# Reshaping a minibinder against a YCII-related protein

The target was a YCII-related domain-containing protein from Actinomycetes.

Target sequence: MQYMLLIYGNEEAWNDLETNGKDALDAAHREVFAELTAAGELVLSNELSPADAKVVRRTDDRLLVTDGPFTESKEMIGGFYLVDVANLDRAIEIAGKLEETTFSQVEVRAVMH

Starting minibinder: MTPEERKYYLYDRMIEALQKSIEELAAILEANPGGDFTPEEAARVRTLGLRISNNTLVIVDYYIHEIRPLEQ

Predicted starting complex, target first:
């Protein structure tokens, strides 16, 4: 079963990381990468830039492009893991290992195909 | 296990997992020399391809940051 772990952040959290905690966060993710890779559970991961987000929609044949995030909450996806695991409970367990759960949130979504 | 020993242990296990993924891919290819994959086999080949590529990069990054400093 494949699951996408969607790692959220916001402007305040990312600004704080750039000042005080990015190296420690990177090291924490490196440990999770190593554990998942050793177990054959990590398929793909990467970081996503919060600075270049665009929201695109079409209405009445017109293309509308605005800056992200697309929600009023100002939460944006800052990274993702694609994991291959036995079940949802294991995907949730992995998400709970991510440091971002202590100051933001991680959304777990099943991959349909 | 010491923190240093754990880093070597994880590194070795990642190499072994990558080797197993390559072996599984090779077995699927050898079983289907004409490229006639079942839908299940095709999905597995795609997953193995992504995993092999990503895990190689994870192993390289781990070596640079966690293993090489121990040897200096």
């Amino acid at each position: 079963m494949q699951y996408m772990l969607l790692i959220y952040g916001n402007e305040e959290a990312w600004n704080d990381l750039e000042t005080n905690g990015k190296d420690a966060l990177d090291a924490a993710h490196r440990e999770v990468f190593a554990e998942l890779t050793a177990a054959g559970e990590l398929v793909l991961s990467n970081e996503l830039s919060p600075a270049d987000a665009k929201v695109v929609r079409r209405t009445d044949d017109r293309l509308l492009v605005t800056d992200g995030p697309f929600t009023e909450s100002k939460e944006m996806i800052g990274g993702f893991y694609l994991v291959d695991v036995a079940n949802l409970d294991r995907a949730i367990e992995i998400a709970g290992k991510l440091e971002e759960t202590t100051f933001s949130q991680v959304e777990v979504r099943a991959v349909m195909h | 296990m010491t923190p240093e020993e754990r880093k070597y242990y994880l590194y070795d296990r990642m190499i072994e997992a990558l080797q197993k993924s390559i072996e599984e891919l090779a077995a699927i290819l050898e079983a289907n020399p004409g490229g006639d994959f079942t839908p299940e086999e095709a999905a597995r080949v795609r997953t193995l391809g992504l995993r092999i590529s990503n895990n190689t990069l994870v192993i390289v990054d781990y070596y640079i940051h966690e293993i090489r400093p121990l040897e200096q």

All structures and outcomes here came from computational prediction, and none was checked by experiment.

## Target Arg30 and the strands

Round 1 made the swap E66D in the binder's second helix, and computed binding stayed about level. Glu66 had rested against target Arg30 and formed a salt bridge with it. The shorter Asp66 kept the bridge, lost the packing and sat near the like charge of target Glu31. Arg30 also lost its contacts with binder Asp61 and Tyr62. The starting design remained the template, the best design so far and the basis for the next round.

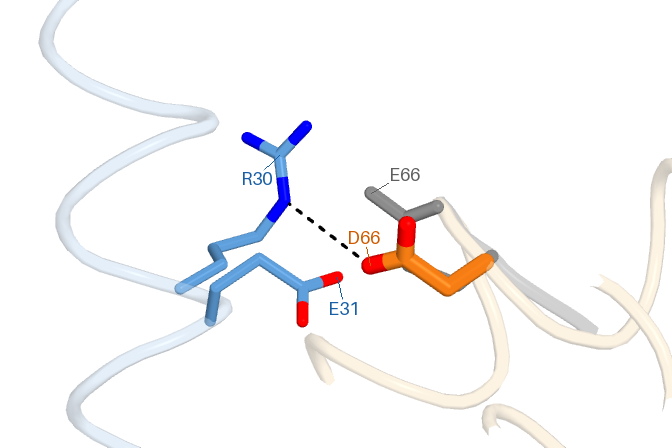
E66D beside target Arg30 and Glu31, with the old side chain in gray, the new one in orange and target residues in blue. Each close-up shows one of several predicted models, with close polar atoms joined by dashes; the description keeps to bonds found in a majority of the models.

Round 2 combined R51K and H65Y, both in the second helix, and was predicted to bind better. Lys51 kept the arginine's hydrogen bond to the backbone of target Gly40, settled against target Val43 and Asp84, and formed a salt bridge with the latter. Tyr65 lay against target Arg30 as the histidine had, while binder Asn55 gained a hydrogen bond to the backbone of target Leu42. Neither swap could be credited alone, and both entered the template.

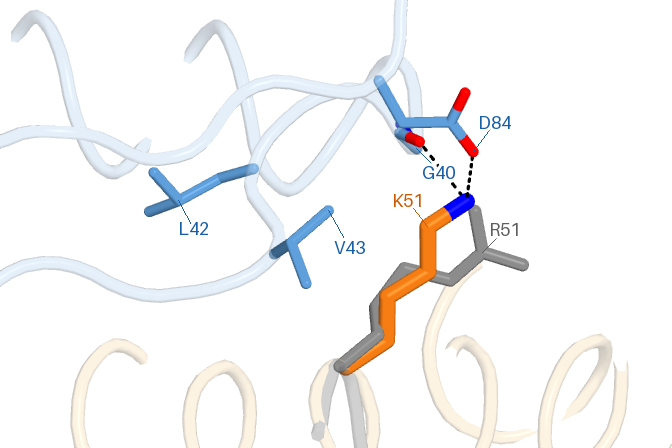
R51K among target Gly40, Leu42, Val43 and Asp84.

In round 3, A43H made little difference in silico. Binder Ala43, in the second helix, had made no lasting contact, whereas histidine hydrogen-bonded to the backbone of target His113. A bond to the end of a chain, which is often mobile, may be worth little. The swap was not kept.

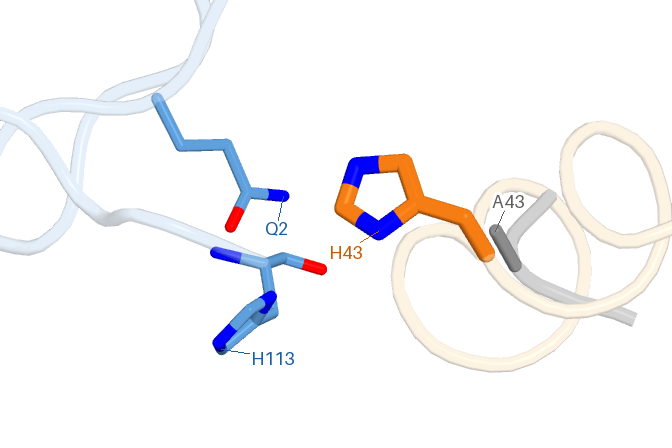
A43H near target Gln2 and His113.

## The target helix from Arg30 to Ala38

With M14E and V58S in round 4, computed binding fell sharply. Met14, in the binder's first helix, had covered target Ala34, Thr37 and Ala38, and Val58, in the second, had touched target Phe33. The variant could not be placed reliably on the target, so its contacts were unknown. Charged or polar groups probably suited this largely nonpolar surface poorly, since burying them means stripping away water. The template was unchanged.

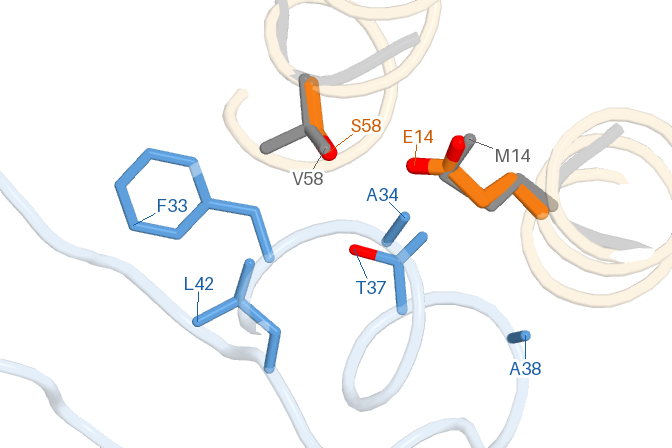
M14E and V58S with target Phe33, Ala34, Thr37, Ala38 and Leu42.

Round 5 put R13Q and A17G into the first helix, and the variant underperformed by a wide margin in silico. Both original residues had leaned on target Ala38. Gln13 still did, but Gly17 had no side chain to offer, and binder Asp61, Tyr62 and Glu66 lost contacts with target Arg30. Glycine may also have loosened the helix, though its effect was not isolated. Both swaps were dropped.

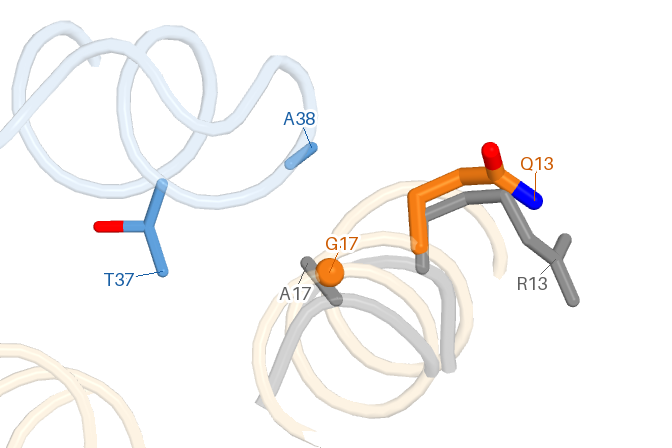
A17G and R13Q opposite target Thr37 and Ala38.

Round 6 joined A43H and E66D and was predicted to bind about as well as the template, which stayed in place. This time binder His43 only grazed target Gln2 and His113. Asp66 again kept the salt bridge to target Arg30 without the packing, and binder Asp61 lost its own bridge. Binder Tyr62 traded its Arg30 contact for a hydrogen bond to target Glu31.

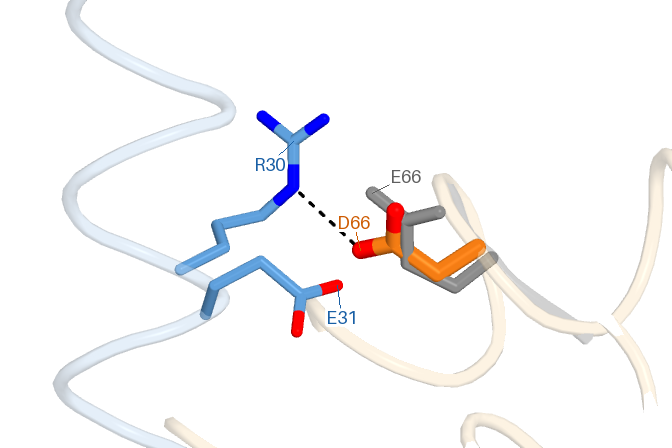
E66D with target Arg30 and Glu31.

Pairing S21L with E66D in round 7 left computed binding essentially unchanged. Binder position 21, in the first helix, made no lasting target contact as serine or leucine, so the added hydrophobic surface found no partner there. Asp66 behaved as before, and binder Tyr62 again bonded to target Glu31, while binder Arg6, Asn55 and Asp61 lost polar links to target Glu31, Leu42 and Arg30, respectively. Neither swap was carried forward.

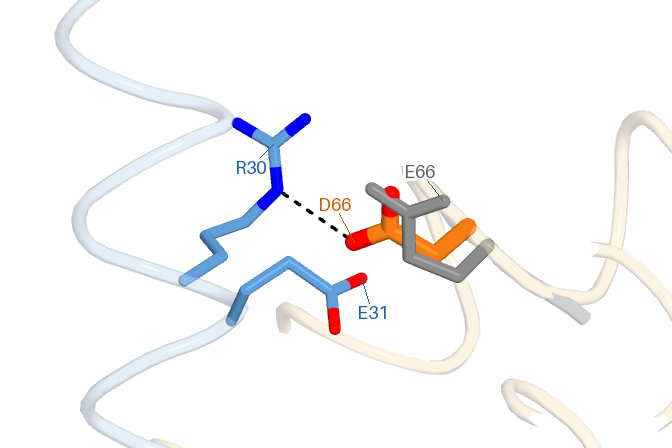
E66D next to the target's Arg30 and Glu31.

## Target Val43 and the acidic side chains

Round 8 introduced Y11F and T47L, which together were predicted to strengthen binding. In the second helix, Thr47 had hydrogen-bonded to target Gln2, whereas Leu47 nestled against target Val43, a natural match of aliphatic side chains. Position 11, in the first helix, had no steady contact with either ring, but an indirect effect could not be excluded. Both swaps joined the template.

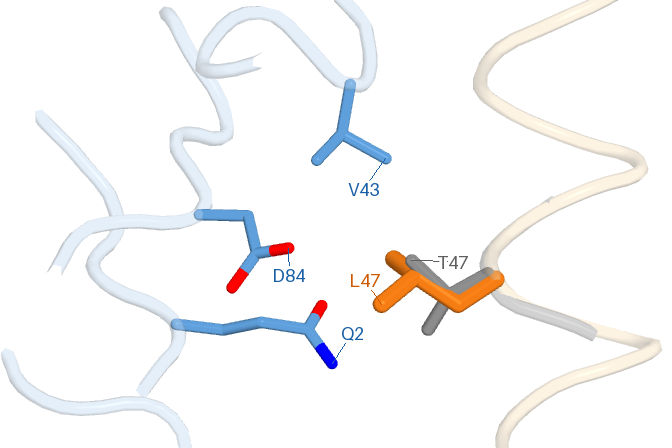
T47L beside target Gln2, Val43 and Asp84.

The round 9 variant, carrying R6N and L47G, was predicted to bind far worse. Arg6, in the first helix, had formed salt bridges with target Glu31 and Glu35, and the short, neutral asparagine held neither. Gly47 only skimmed target Gln2 and Val43, while binder Leu50 and Lys51 lost their packing against target Val43 and Asp84, respectively. Either damaged patch could have driven the drop, and the template was retained.

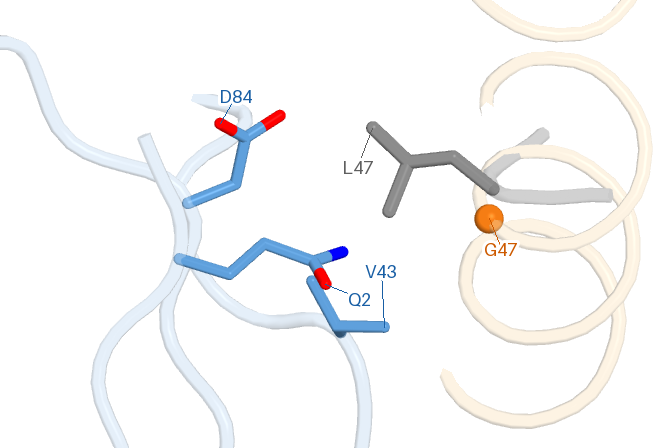
L47G beside target Gln2, Val43 and Asp84.

In round 10, R13W and L50N lowered computed binding. Despite its bulk, Trp13 scarcely reached target Ala38, where arginine had rested. In the second helix, polar Asn50 kept only a trace of leucine's contact with target Val43. Binder Asn54 gained a hydrogen bond to the backbone of target Ser45, but binder Arg44 and Asn55 lost their links to target Asp84 and Leu42. Poorer packing was a plausible cause, and the pair was discarded.

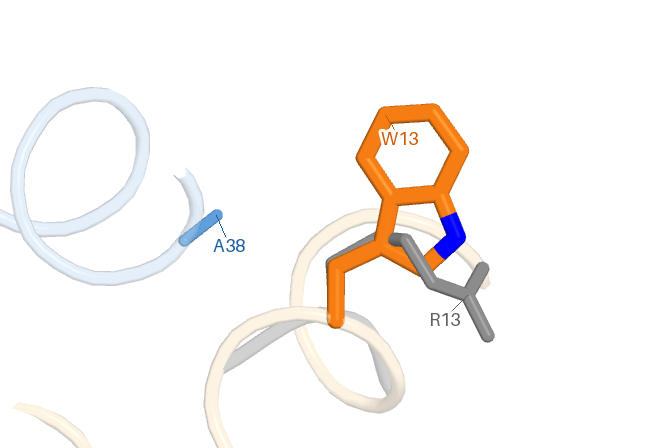
R13W opposite target Ala38.

Round 11 tried L47T with K51M and roughly matched the template in silico, without replacing it. Thr47 regained its hydrogen bond to target Gln2 while also touching target Val43. Met51 lay against target Gly40 and Val43 but lacked lysine's hydrogen bond and salt bridge. Neither Leu47 nor Lys51 therefore seemed indispensable, a reason for caution in crediting them with the earlier gains.

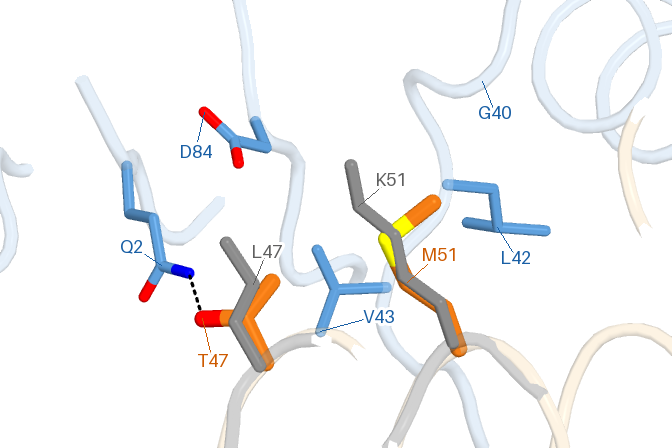
K51M and L47T among target Gln2, Gly40, Leu42, Val43 and Asp84.

Round 12 applied E66D alone to the current template, and computed binding hardly moved. Both acids bridged to target Arg30 and sat near target Glu31, although only glutamate also lay along the arginine. Binder Asp61 again lost its bridge to Arg30, suggesting that this link contributed little. The template kept Glu66.

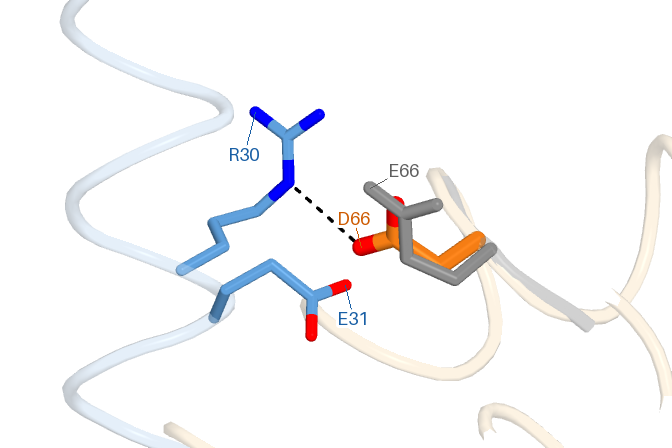
E66D alongside target Arg30 and Glu31.

R6F, in round 13, was predicted to weaken binding. Phenylalanine gave up the salt bridges to target Glu31 and Glu35 and found no steady contact in return. Because the swap came alone, it gave more direct evidence that this acidic patch favored a positive partner. Arg6 stayed.

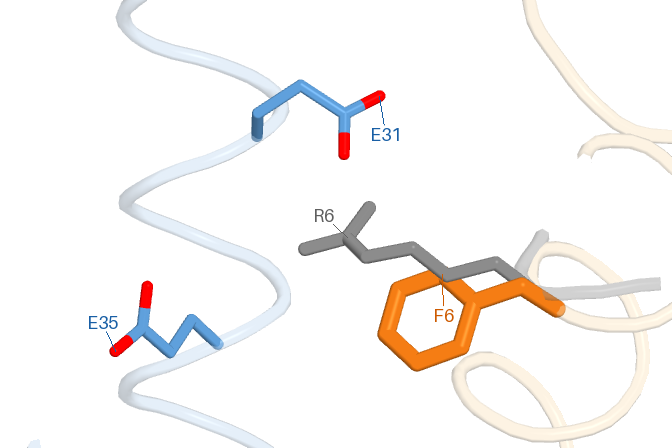
R6F facing target Glu31 and Glu35.

## Where the target's helix meets its strand

Round 14 made the swap N54F in the second helix, and computed binding went up. Asn54 had touched target Val43 and Leu44. The phenyl ring kept those contacts and extended to target Phe33, Leu42 and Ser45, spanning helix and strand. It probably helped by burying nonpolar surface that the smaller amide had left uncovered. Phe54 became part of the template.

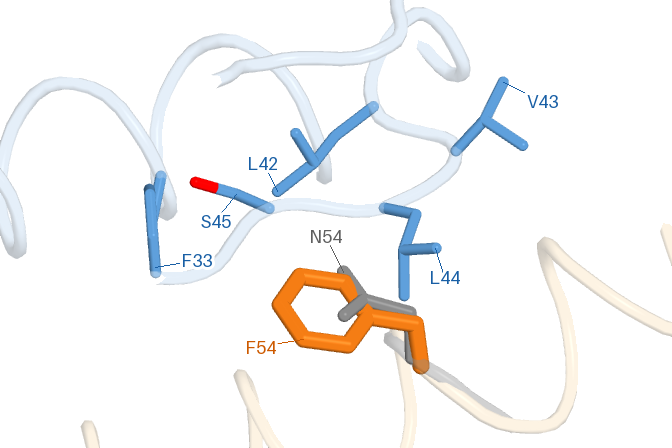
N54F with target Phe33, Leu42, Val43, Leu44 and Ser45.

Round 15 paired L10D with Y62W and greatly underperformed in silico. Leu10, in the first helix, had rested against target Glu35, whereas Asp10 brought a negative charge close to target Glu31. Trp62 kept tyrosine's contacts with target Arg30 and Ala34 and added Glu31. Binder Arg6 lost its bridge to Glu35, and binder Asp61 and Glu66 lost contacts with Arg30. Charge repulsion was a likely contributor, though the larger ring may have shared the blame. Neither swap was kept.

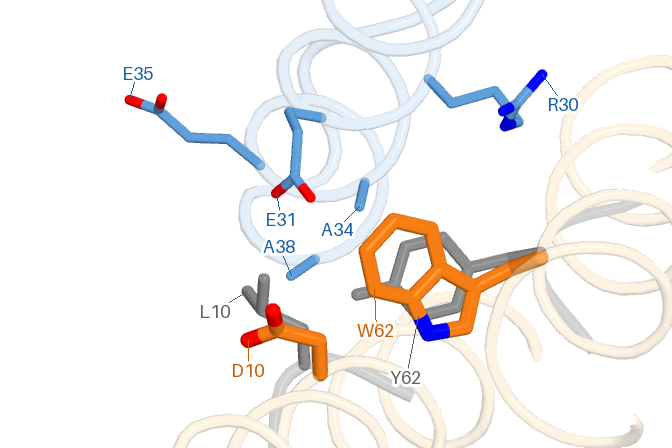
Y62W and L10D along target Arg30, Glu31, Ala34, Glu35 and Ala38.

M14S and L50M, in round 16, sent computed binding steeply down and were set aside. No dependable arrangement of the complex emerged. Serine was probably too small and polar to replace Met14 over target Ala34, Thr37 and Ala38, although the change from Leu50, next to target Val43, may also have mattered.

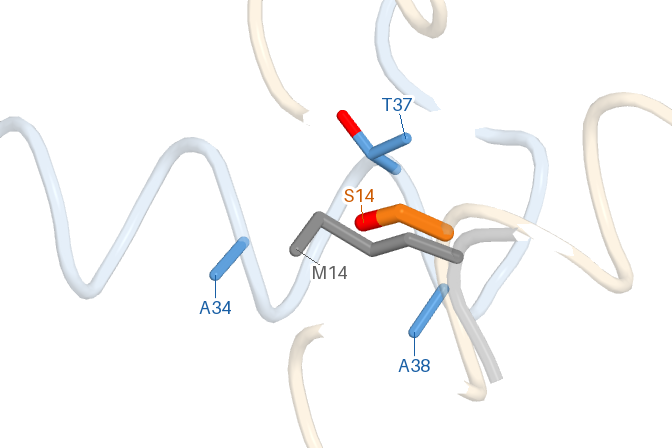
M14S, laid onto the earlier design's pose, with target Ala34, Thr37 and Ala38.

In round 17, V58A was predicted to leave binding about the same. Alanine still reached target Phe33, so valine's extra bulk appeared unnecessary, at least with Phe54 present in the binder. The template kept Val58.

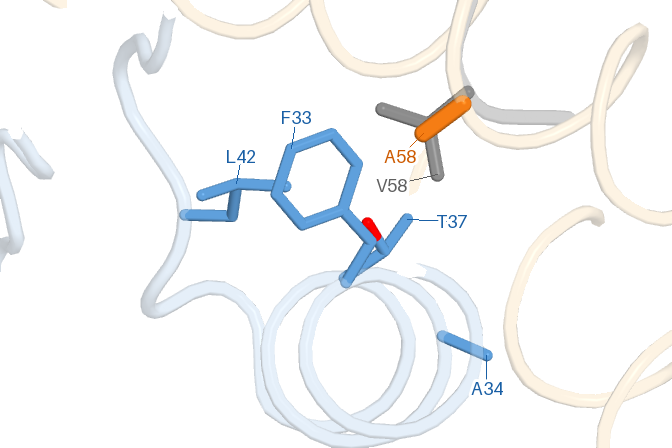
V58A near target Phe33, Ala34, Thr37 and Leu42.

Round 18 combined L50Y and K51R, and the result was predicted to bind much worse. Tyr50 only brushed target Val43, against which leucine had fitted. Arg51 preserved the hydrogen bond to target Gly40 and the salt bridge to target Asp84 but lost lysine's packing against Val43 and Asp84. With the polar links intact, poorer shape matching seemed the likelier cause. The template stood.

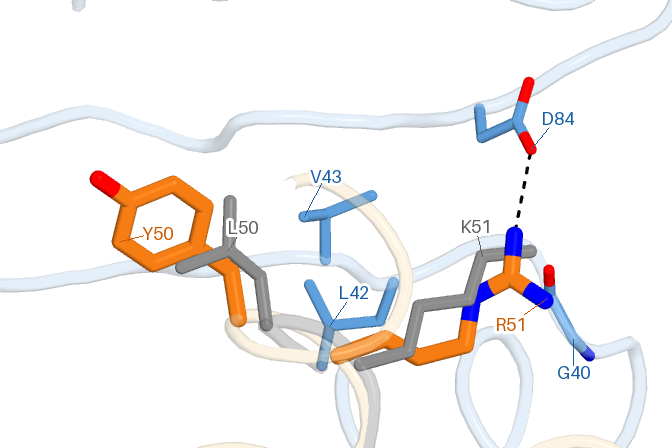
K51R and L50Y among target Gly40, Leu42, Val43 and Asp84.

With Y62E in round 19, computed binding went down. The tyrosine had covered target Arg30 and Ala34, and glutamate made only glancing contact with them. Binder Asp61 and Glu66 also lost contacts with Arg30, and binder Lys51 slipped from target Val43. An opposite charge near the arginine apparently could not replace a broad ring, and the swap was rejected.

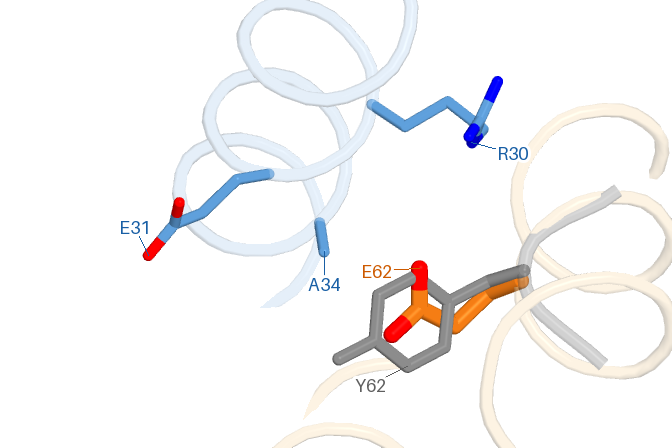
Y62E beside target Arg30, Glu31 and Ala34.

## The interface as a whole

The best design was the template from round 14, carrying Y11F, T47L, R51K, N54F and H65Y. It was predicted to bind far better than the starting design, with a confidently modelled interface.

Final sequence: MTPEERKYYLFDRMIEALQKSIEELAAILEANPGGDFTPEEAARVRLLGLKISFNTLVIVDYYIYEIRPLEQ

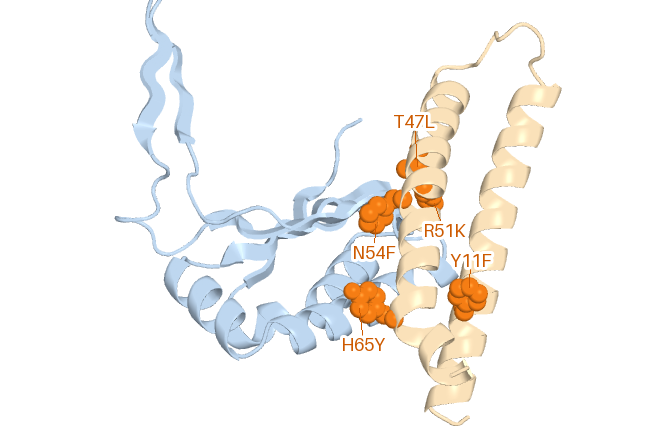
The final complex, with the target in pale blue, the binder in pale orange and side chains that differ from the start as orange spheres.

On the binder's first helix, the predictions favored positive Arg6 opposite target Glu31 and Glu35, uncharged Leu10 beside it, and Arg13, Met14 and Ala17 fitted around target Ala38. Of these, only Arg6 was tested alone, but both variants that replaced Met14 with a polar residue lost any reliable placement.

On the second helix, the clearest predicted preference was for aromatic Phe54 between target Phe33 and the neighboring strand. The predictions also favored aliphatic Leu50 against target Val43 and the Tyr62 ring over target Arg30 and Ala34. Binder Phe11, Leu47, Lys51 and Tyr65 arrived in pairs, leaving their separate worth uncertain. Threonine and methionine together served about as well at binder positions 47 and 51, as did alanine at 58 and aspartate at 66.

The predictions argued against removing the charge at binder position 6 or placing an acid at 62. Less directly, through paired swaps, they disfavored an acid at 10, polar residues at 14, glycine at 17 or 47, and replacements for Leu50.